# Side-chain swaps in an antibody Fv against a bacterial UPF0033 protein

The target was a bacterial UPF0033 domain-containing protein, or possibly one domain of it: MADITIDVCGEVCPVPVMKTDEALSTMKTGQTLEVIVDYPPSKENVQRLATFRGNKIVEVKEEGEIIKILIEKA

The starting antibody Fv: VH: QVQLVQSGAEVKKPGASVKVSCKAFGYTLVRARIHWVRQAPGQGLEWVGWINDLNGQTRYAQKFQGRVTMTRDTSISTAYMELSRLRSDDTAVYYCARHILSSKKPKISWGQGTMVTVSS VL: DIQMTQSPSSVSASVGDRVTIACQASQYIDNYLNWYQQRPGKAPQLLIYKASNLASGVPSRFSGSGSGTDFTLTINSLQPEDFATYYCQQYYYYPETFGGGTKLEIK

A model of the two together, with the target as the first chain:
Amino acid sequence: MADITIDVCGEVCPVPVMKTDEALSTMKTGQTLEVIVDYPPSKENVQRLATFRGNKIVEVKEEGEIIKILIEKA
Amino acid sequence: QVQLVQSGAEVKKPGASVKVSCKAFGYTLVRARIHWVRQAPGQGLEWVGWINDLNGQTRYAQKFQGRVTMTRDTSISTAYMELSRLRSDDTAVYYCARHILSSKKPKISWGQGTMVTVSS
Amino acid sequence: DIQMTQSPSSVSASVGDRVTIACQASQYIDNYLNWYQQRPGKAPQLLIYKASNLASGVPSRFSGSGSGTDFTLTINSLQPEDFATYYCQQYYYYPETFGGGTKLEIK
Repeated sequence: MADITIDVCGEVCPVPVMKTDEALSTMKTGQTLEVIVDYPPSKENVQRLATFRGNKIVEVKEEGEIIKILIEKA
Repeated sequence: QVQLVQSGAEVKKPGASVKVSCKAFGYTLVRARIHWVRQAPGQGLEWVGWINDLNGQTRYAQKFQGRVTMTRDTSISTAYMELSRLRSDDTAVYYCARHILSSKKPKISWGQGTMVTVSS
Repeated sequence: DIQMTQSPSSVSASVGDRVTIACQASQYIDNYLNWYQQRPGKAPQLLIYKASNLASGVPSRFSGSGSGTDFTLTINSLQPEDFATYYCQQYYYYPETFGGGTKLEIK
């Protein structure tokens, strides 16, 4: 169970990355963020943003076209 | 199993508008998209756009932006595509297709197609 | 827009033959590629999704492969009911785009 969940399905660049960055900026070390996307480039771009900021990608799950990215705040 | 039934063939003059309907039967409320794809006579397939069945969000191919409007009426499980300022090169069969986003094994249900003929 | 180039545009083959259809994307699309079968006068039907996965109810003589920009649909042991036009489709970027189609004629 993530501490924060954001659902950005239907959105394309740069919104999924922007919303992820905004959410992470409000979080404390050790908290988890789940980002839900359905735009294929966002799968990689969200992860790239998160790791660039020093955070950990805990897991990536795909359920059909829905992609759930779990991030732990550093 | 979802079955999609589209409205009947249309004959239109250049400059007119057409509104095609796509009614779903066996419908289950899930996160899905209704895609619209057209096929000119003897030609290949062309994506027009989609509407999110649940929340009404739309995405259109840029070439149709400003001429196409996709809507849905969830009370009667029906999606619509309206194309305005018709030209002869809009003559095509228009298909709706329902695509469930969260299904690991995708099922895409297609309507039977609606012929739209634009002639002077 | 991503162009999807299919080859050949048509092919004539006999029952029992192996047929290979190629699809090339103008840009990287990972494995976000579907294959559709369209019989004359009918709507398209999903055949292969995510480049290599058989859709429900599709016979195992169909297979898909590839990733990135180059993709292949293979039909082993061609059957009379395989007479159709085949389309690839990318859904990595908007607008979604289809290949030009490959018409398969049996005989």

Each chain is numbered sequentially, without an antibody numbering scheme. Binder residues carry VH or VL, and all other residues belong to the target. Every structure and outcome here was computed, reflecting the quality of a predicted interface with no experiment behind it.

The site spanned three stretches of the target. From D7 to V12, a strand led into a loop where the backbone of G10 was open to hydrogen bonding. From D38 to K43, charged residues flanked the rings of Y39, P40 and P41. From E62 to I67, an acidic turn ran into a pair of isoleucines. In the starting design, VH covered most of the first stretch, VL tyrosines lay against the rings of the second, and both chains met the third.

## 1. VH S102E

The swap VH S102E, in CDR-H3, came out about level with the start in the prediction. The serine had only brushed target E63, G64 and I66, whereas the longer glutamate rested against I66. That extra contact brought no evident benefit, and the start remained the working design.

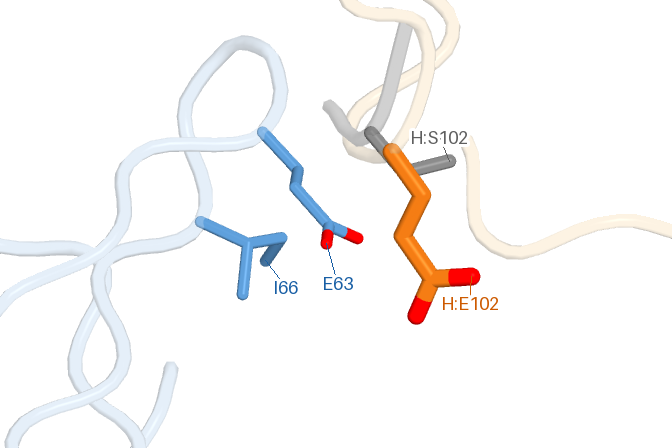
VH S102E beside target E63 and I66, with the old side chain in gray, the new one in orange and the target residues in blue. The close-ups each come from a single predicted structure, whose polar contacts are dashed; the text counts only contacts that most of the models share.

## 2. VL Y92W

VL Y92W, in CDR-L3, was inferior by the score and was dropped. Both tyrosine and tryptophan lay against target P40 and P41, as aromatic rings often do with proline. The contacts therefore did not explain the loss.

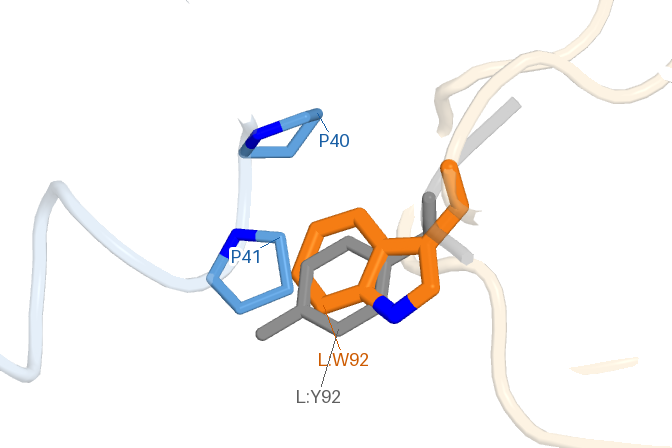
VL Y92W next to target P40 and P41.

## 3. VH S102R

With VH S102R, the score was essentially unchanged. Where serine had skimmed the surface, arginine leaned on target E63 and I66 and formed a salt bridge with E63. Elsewhere, VH S103 gained a backbone-to-backbone hydrogen bond with G64, and VL D30 paired with K43. The arginine also sat near the positive charge of target K68, which may have offset these gains. The swap was not kept.

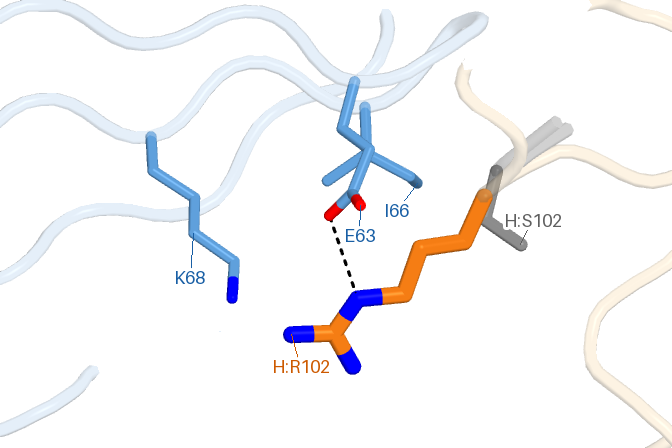
VH S102R among target E63, I66 and K68.

## 4. VH L101N

The CDR-H3 mutant VH L101N roughly tied with the working design in the prediction and was set aside. Leucine had nestled against target E65 and I66, with its backbone hydrogen bonded to that of E65. Asparagine only grazed E63 and G64, and VH R59 lost touch with V12. However, VH R31 now met I66, VH R33 met E65, and VH H35 hydrogen bonded to E65, so the rearranged interface may have compensated.

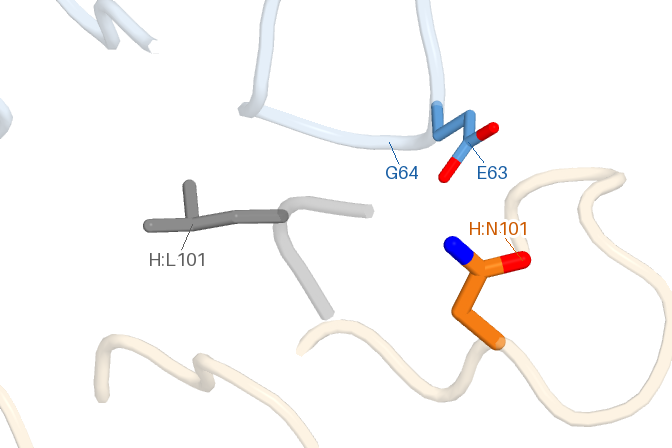
VH L101N near target E63 and G64, with the old binder laid onto the new pose.

## 5. VH S102Q + VH K104Y

VH S102Q + VH K104Y came out neither ahead nor behind. Glutamine replaced the serine's faint contacts with a hydrogen bond to target E63 and closer contact with I66, while VH S103 bonded backbone to backbone with G64. The lysine had hardly reached G64, and the tyrosine found no lasting partner. Added contacts on this part of CDR-H3 again brought no advantage, and the working design stood.

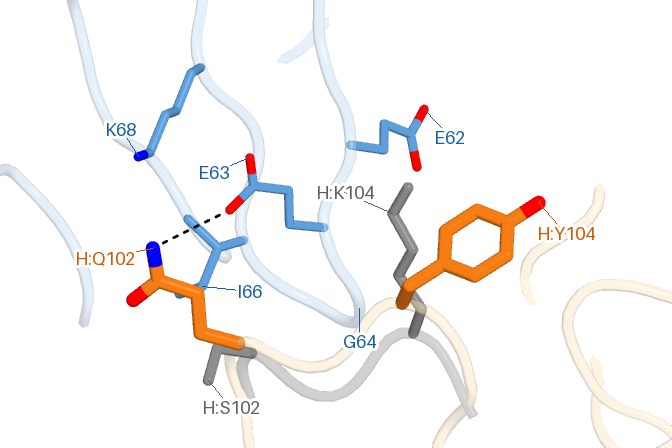
VH S102Q + VH K104Y with target E62, E63, G64, I66 and K68.

## 6. VH H99I + VL Y91R

VH H99I + VL Y91R came out ahead in the prediction and became the working design. Both positions faced target E65. In CDR-H3, isoleucine gave up the histidine's hydrogen bond and kept only a glancing contact. In CDR-L3, arginine made a salt bridge where tyrosine had simply rested against the glutamate. VH K104 also reached E63, and VL K50 hydrogen bonded to the G64 backbone. Pairing E65 with a positive charge was a plausible source of the gain, but this mutant did not separate the two swaps.

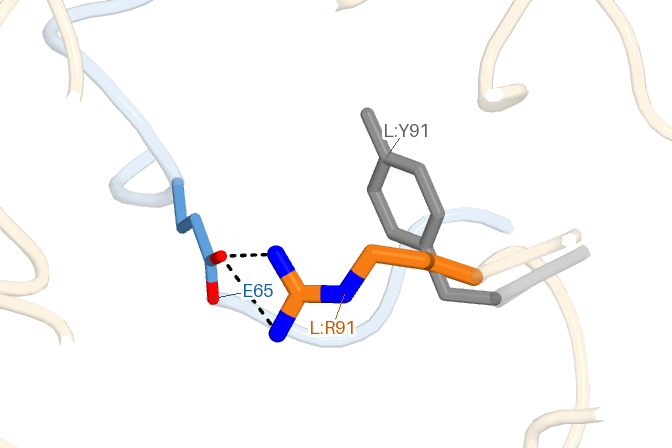
VL Y91R facing target E65.

## 7. VH R59V + VL R91H

VH R59V + VL R91H was far inferior by the score, and neither swap was kept. The CDR-H2 arginine had hydrogen bonded to the target G10 backbone and lain along V12, and the short valine did neither. Histidine, mostly uncharged at neutral pH, traded the VL salt bridge for marginal contact with P40 and E65. Contacts from VH R31 to C9, VH K104 to E63 and VL K50 to G64 also disappeared. Disturbing two parts of the site at once probably accounted for the size of the drop.

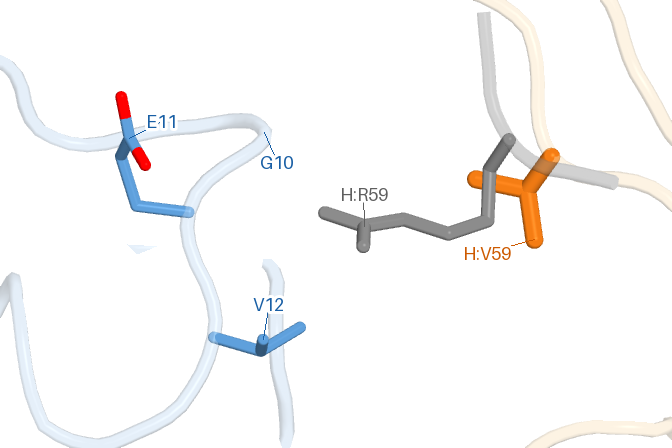
VH R59V beside target G10, E11 and V12.

## 8. VH Q57H + VL Y32L

The prediction put VH Q57H + VL Y32L behind the working design, which was retained. In CDR-H2, glutamine had sat against target G10 and bonded to its backbone, while histidine made no stable contact. In CDR-L1, leucine preserved the tyrosine's contact with P40 but had no hydroxyl to bond with E62. Either lost hydrogen bond could have mattered.

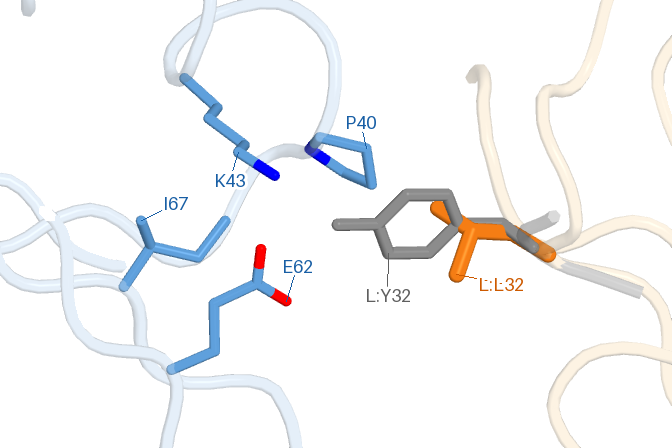
VL Y32L with target P40, K43, E62 and I67.

## 9. VH W50L + VL Y94T

VH W50L + VL Y94T scored as inferior and was discarded. The CDR-L3 tyrosine had spanned target V12 and Y39, whereas threonine scarcely reached Y39. In CDR-H2, leucine lost the tryptophan's light touch on G10. VH Q57 gained a hydrogen bond to E11, but those from VH R59 to the G10 backbone and VL K50 to the G64 backbone were lost. The large rings may have both filled space and kept other side chains in position.

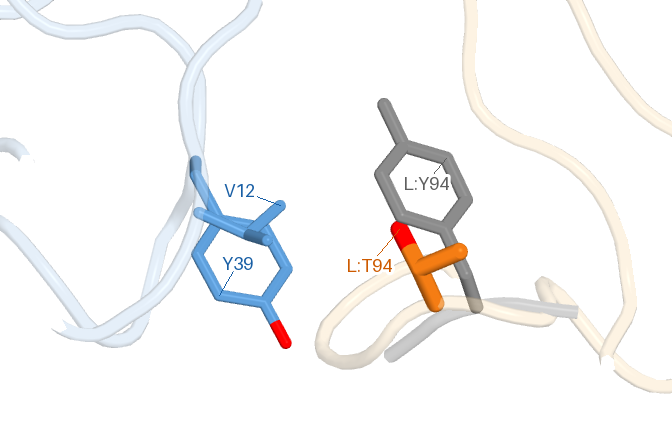
VL Y94T next to target V12 and Y39.

## 10. VH S102D + VL D30N

VH S102D + VL D30N left the prediction about where it was, so the working design did not change. Aspartate settled against target I66, which serine had only brushed. In CDR-L1, asparagine removed a negative charge close to target E44 but made no steady contact of its own. Relieving that possible repulsion gave no visible gain in this combination.

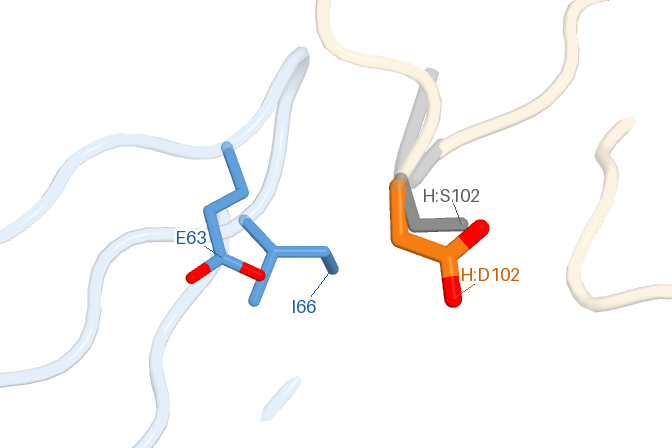
VH S102D beside target E63 and I66.

## 11. VH S102E + VL R91Y

VH S102E + VL R91Y fell behind in the prediction and was not carried forward. The glutamate lacked even the serine's faint contacts. The restored tyrosine merely grazed target P40, and the salt bridge to E65 was gone, as were contacts from VH R59 to V12, VH K104 to E63 and VL K50 to G64. Since VH S102E alone had been neutral in the starting design, losing the arginine was the likelier cause.

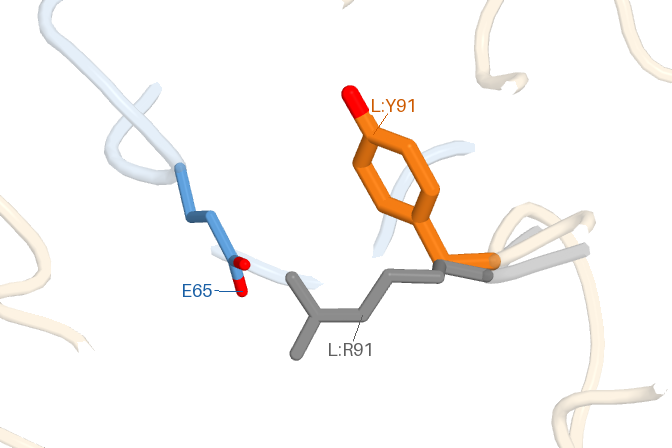
VL R91Y near target E65.

## 12. VH L101N

VH L101N, now made alongside VH I99 and VL R91, was inferior by the score, and the leucine stayed. Asparagine rested on target G64, giving up the backbone bond to E65 and the contacts with E65 and I66. VH R33, VH H35 and VH I99 gained contacts with E65, while VH R59 again left V12. Unlike mutant 4, this one also lost the links from VH K104 to E63 and VL K50 to G64. The same swap may have cost more because this working design had more to lose.

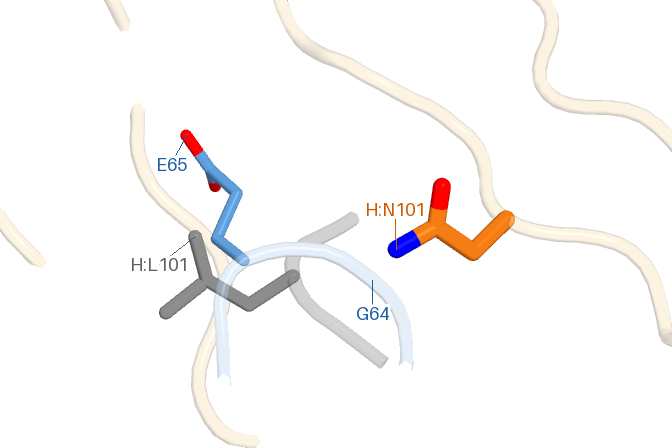
VH L101N near target G64 and E65, with the old binder laid onto the new pose.

## 13. VH L101W + VL D30N

The mutant VH L101W + VL D30N came out behind and was dropped. Tryptophan lay against target G64 and lost the leucine's hold on E65 and I66, including the backbone bond. The VL asparagine hydrogen bonded to E44, replacing a close approach of like charges. VH R33 gained contacts with D38 and E65, but VH Q57, VH R59 and VH K104 no longer fitted against G10, V12 and E63, respectively. VL D30N had been part of a neutral pair earlier, so the tryptophan was the more probable cause.

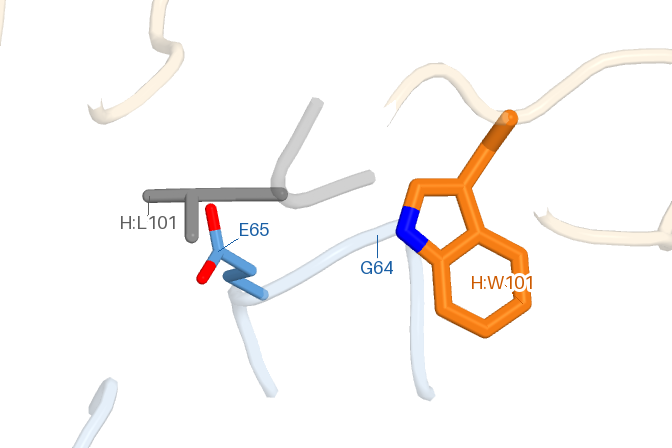
VH L101W near target G64 and E65, with the old binder laid onto the new pose.

## 14. VH L29K + VL Y93V

VH L29K + VL Y93V was superior by the score, and both swaps entered the working design. At the CDR-H1 position, neither leucine nor lysine had lasting contact with the target. In CDR-L3, valine kept the tyrosine's contact with P41 and added Y39, suggesting that a compact nonpolar group suited the space beside those rings. VH R31 lost contact with C9, and VH K104 with E63. The contacts thus explained the gain only in part, and an indirect effect of the lysine remained possible.

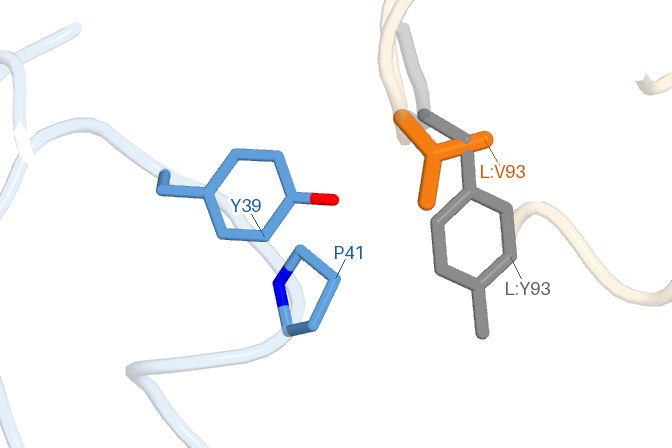
VL Y93V with target Y39 and P41.

## 15. VH R33Y

VH R33Y, in CDR-H1, came out ahead in the prediction and was carried forward. Arginine had formed a salt bridge with target D38. Tyrosine instead lay against D38 and hydrogen bonded both to it and to the G10 backbone. In addition, VH R31 regained C9, VH I99 closed on E65, and VL D30 formed a salt bridge with K43. A rigid ring with a polar tip, linking two target loops, apparently offered more here than the charge pair had.

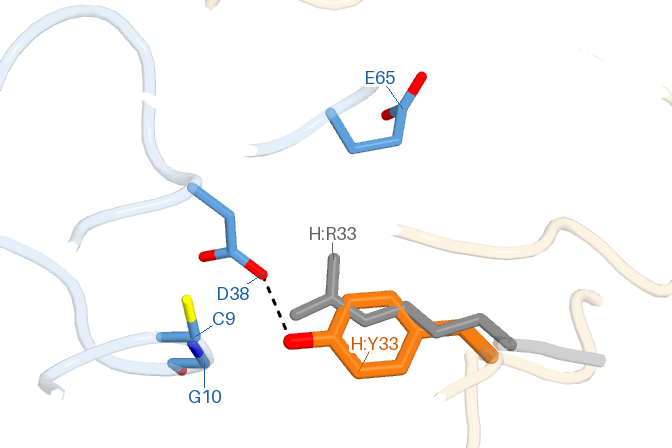
VH R33Y among target C9, G10, D38 and E65.

## 16. VH Y33D

By the score, VH Y33D was far inferior, and the tyrosine was kept. Aspartate lost the ring's contact and the hydrogen bonds to target G10 and D38, and it placed a negative charge near D38. Lost contact and repulsion probably both contributed.

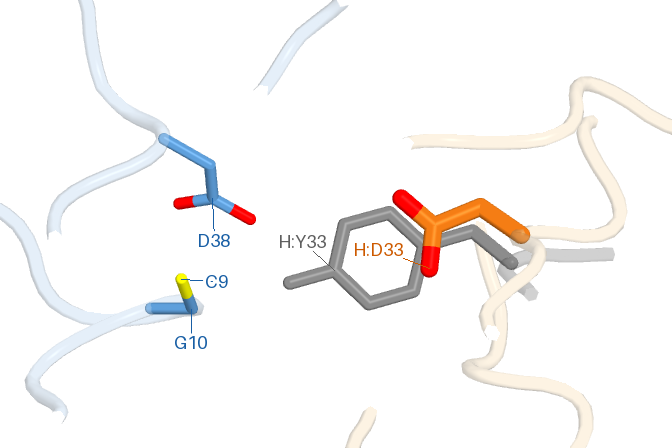
VH Y33D beside target C9, G10 and D38.

## The resulting design

Mutant 15 was the best overall and came out far ahead of the start, with a confidently predicted interface. It carried VH L29K + VH R33Y + VH H99I + VL Y91R + VL Y93V.

Its sequence: VH: QVQLVQSGAEVKKPGASVKVSCKAFGYTKVRAYIHWVRQAPGQGLEWVGWINDLNGQTRYAQKFQGRVTMTRDTSISTAYMELSRLRSDDTAVYYCARIILSSKKPKISWGQGTMVTVSS VL: DIQMTQSPSSVSASVGDRVTIACQASQYIDNYLNWYQQRPGKAPQLLIYKASNLASGVPSRFSGSGSGTDFTLTINSLQPEDFATYYCQQRYVYPETFGGGTKLEIK

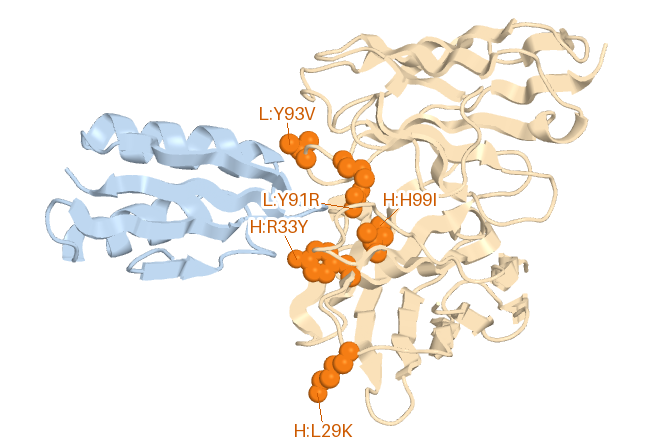
The whole final complex, with the target in pale blue, the binder in pale orange and the side chains that differ from the start as orange spheres.

## What this target wanted from a binder

At the acidic turn, the predictions favored well-placed positive charge, with VL R91 paired to target E65 and VH I99 alongside. VL K50 and VL Y32 engaged E62, while VH L101 combined nonpolar contact on E65 and I66 with a backbone bond. A salt bridge was not always an advantage: one from VH position 102 to E63 made no net difference, and at VH position 33, facing D38, tyrosine ranked above arginine.

Around target G10, the favored design offered hydrogen bonds to the backbone from VH Y33, VH Q57 and VH R59, with VH W50 against the loop and VH R31 paired to D7. Over V12, Y39, P40 and P41, it used tyrosines at VL positions 32, 92 and 94 and a smaller valine at VL position 93.

The predictions disfavored aspartate at VH position 33, tryptophan at VL position 92, and replacing VH L101 once VH I99 and VL R91 were present. Paired swaps also argued against giving up VL R91, the CDR-H2 hydrogen bonds to G10, or the rings of VH W50, VL Y32 and VL Y94, although their individual costs were not isolated.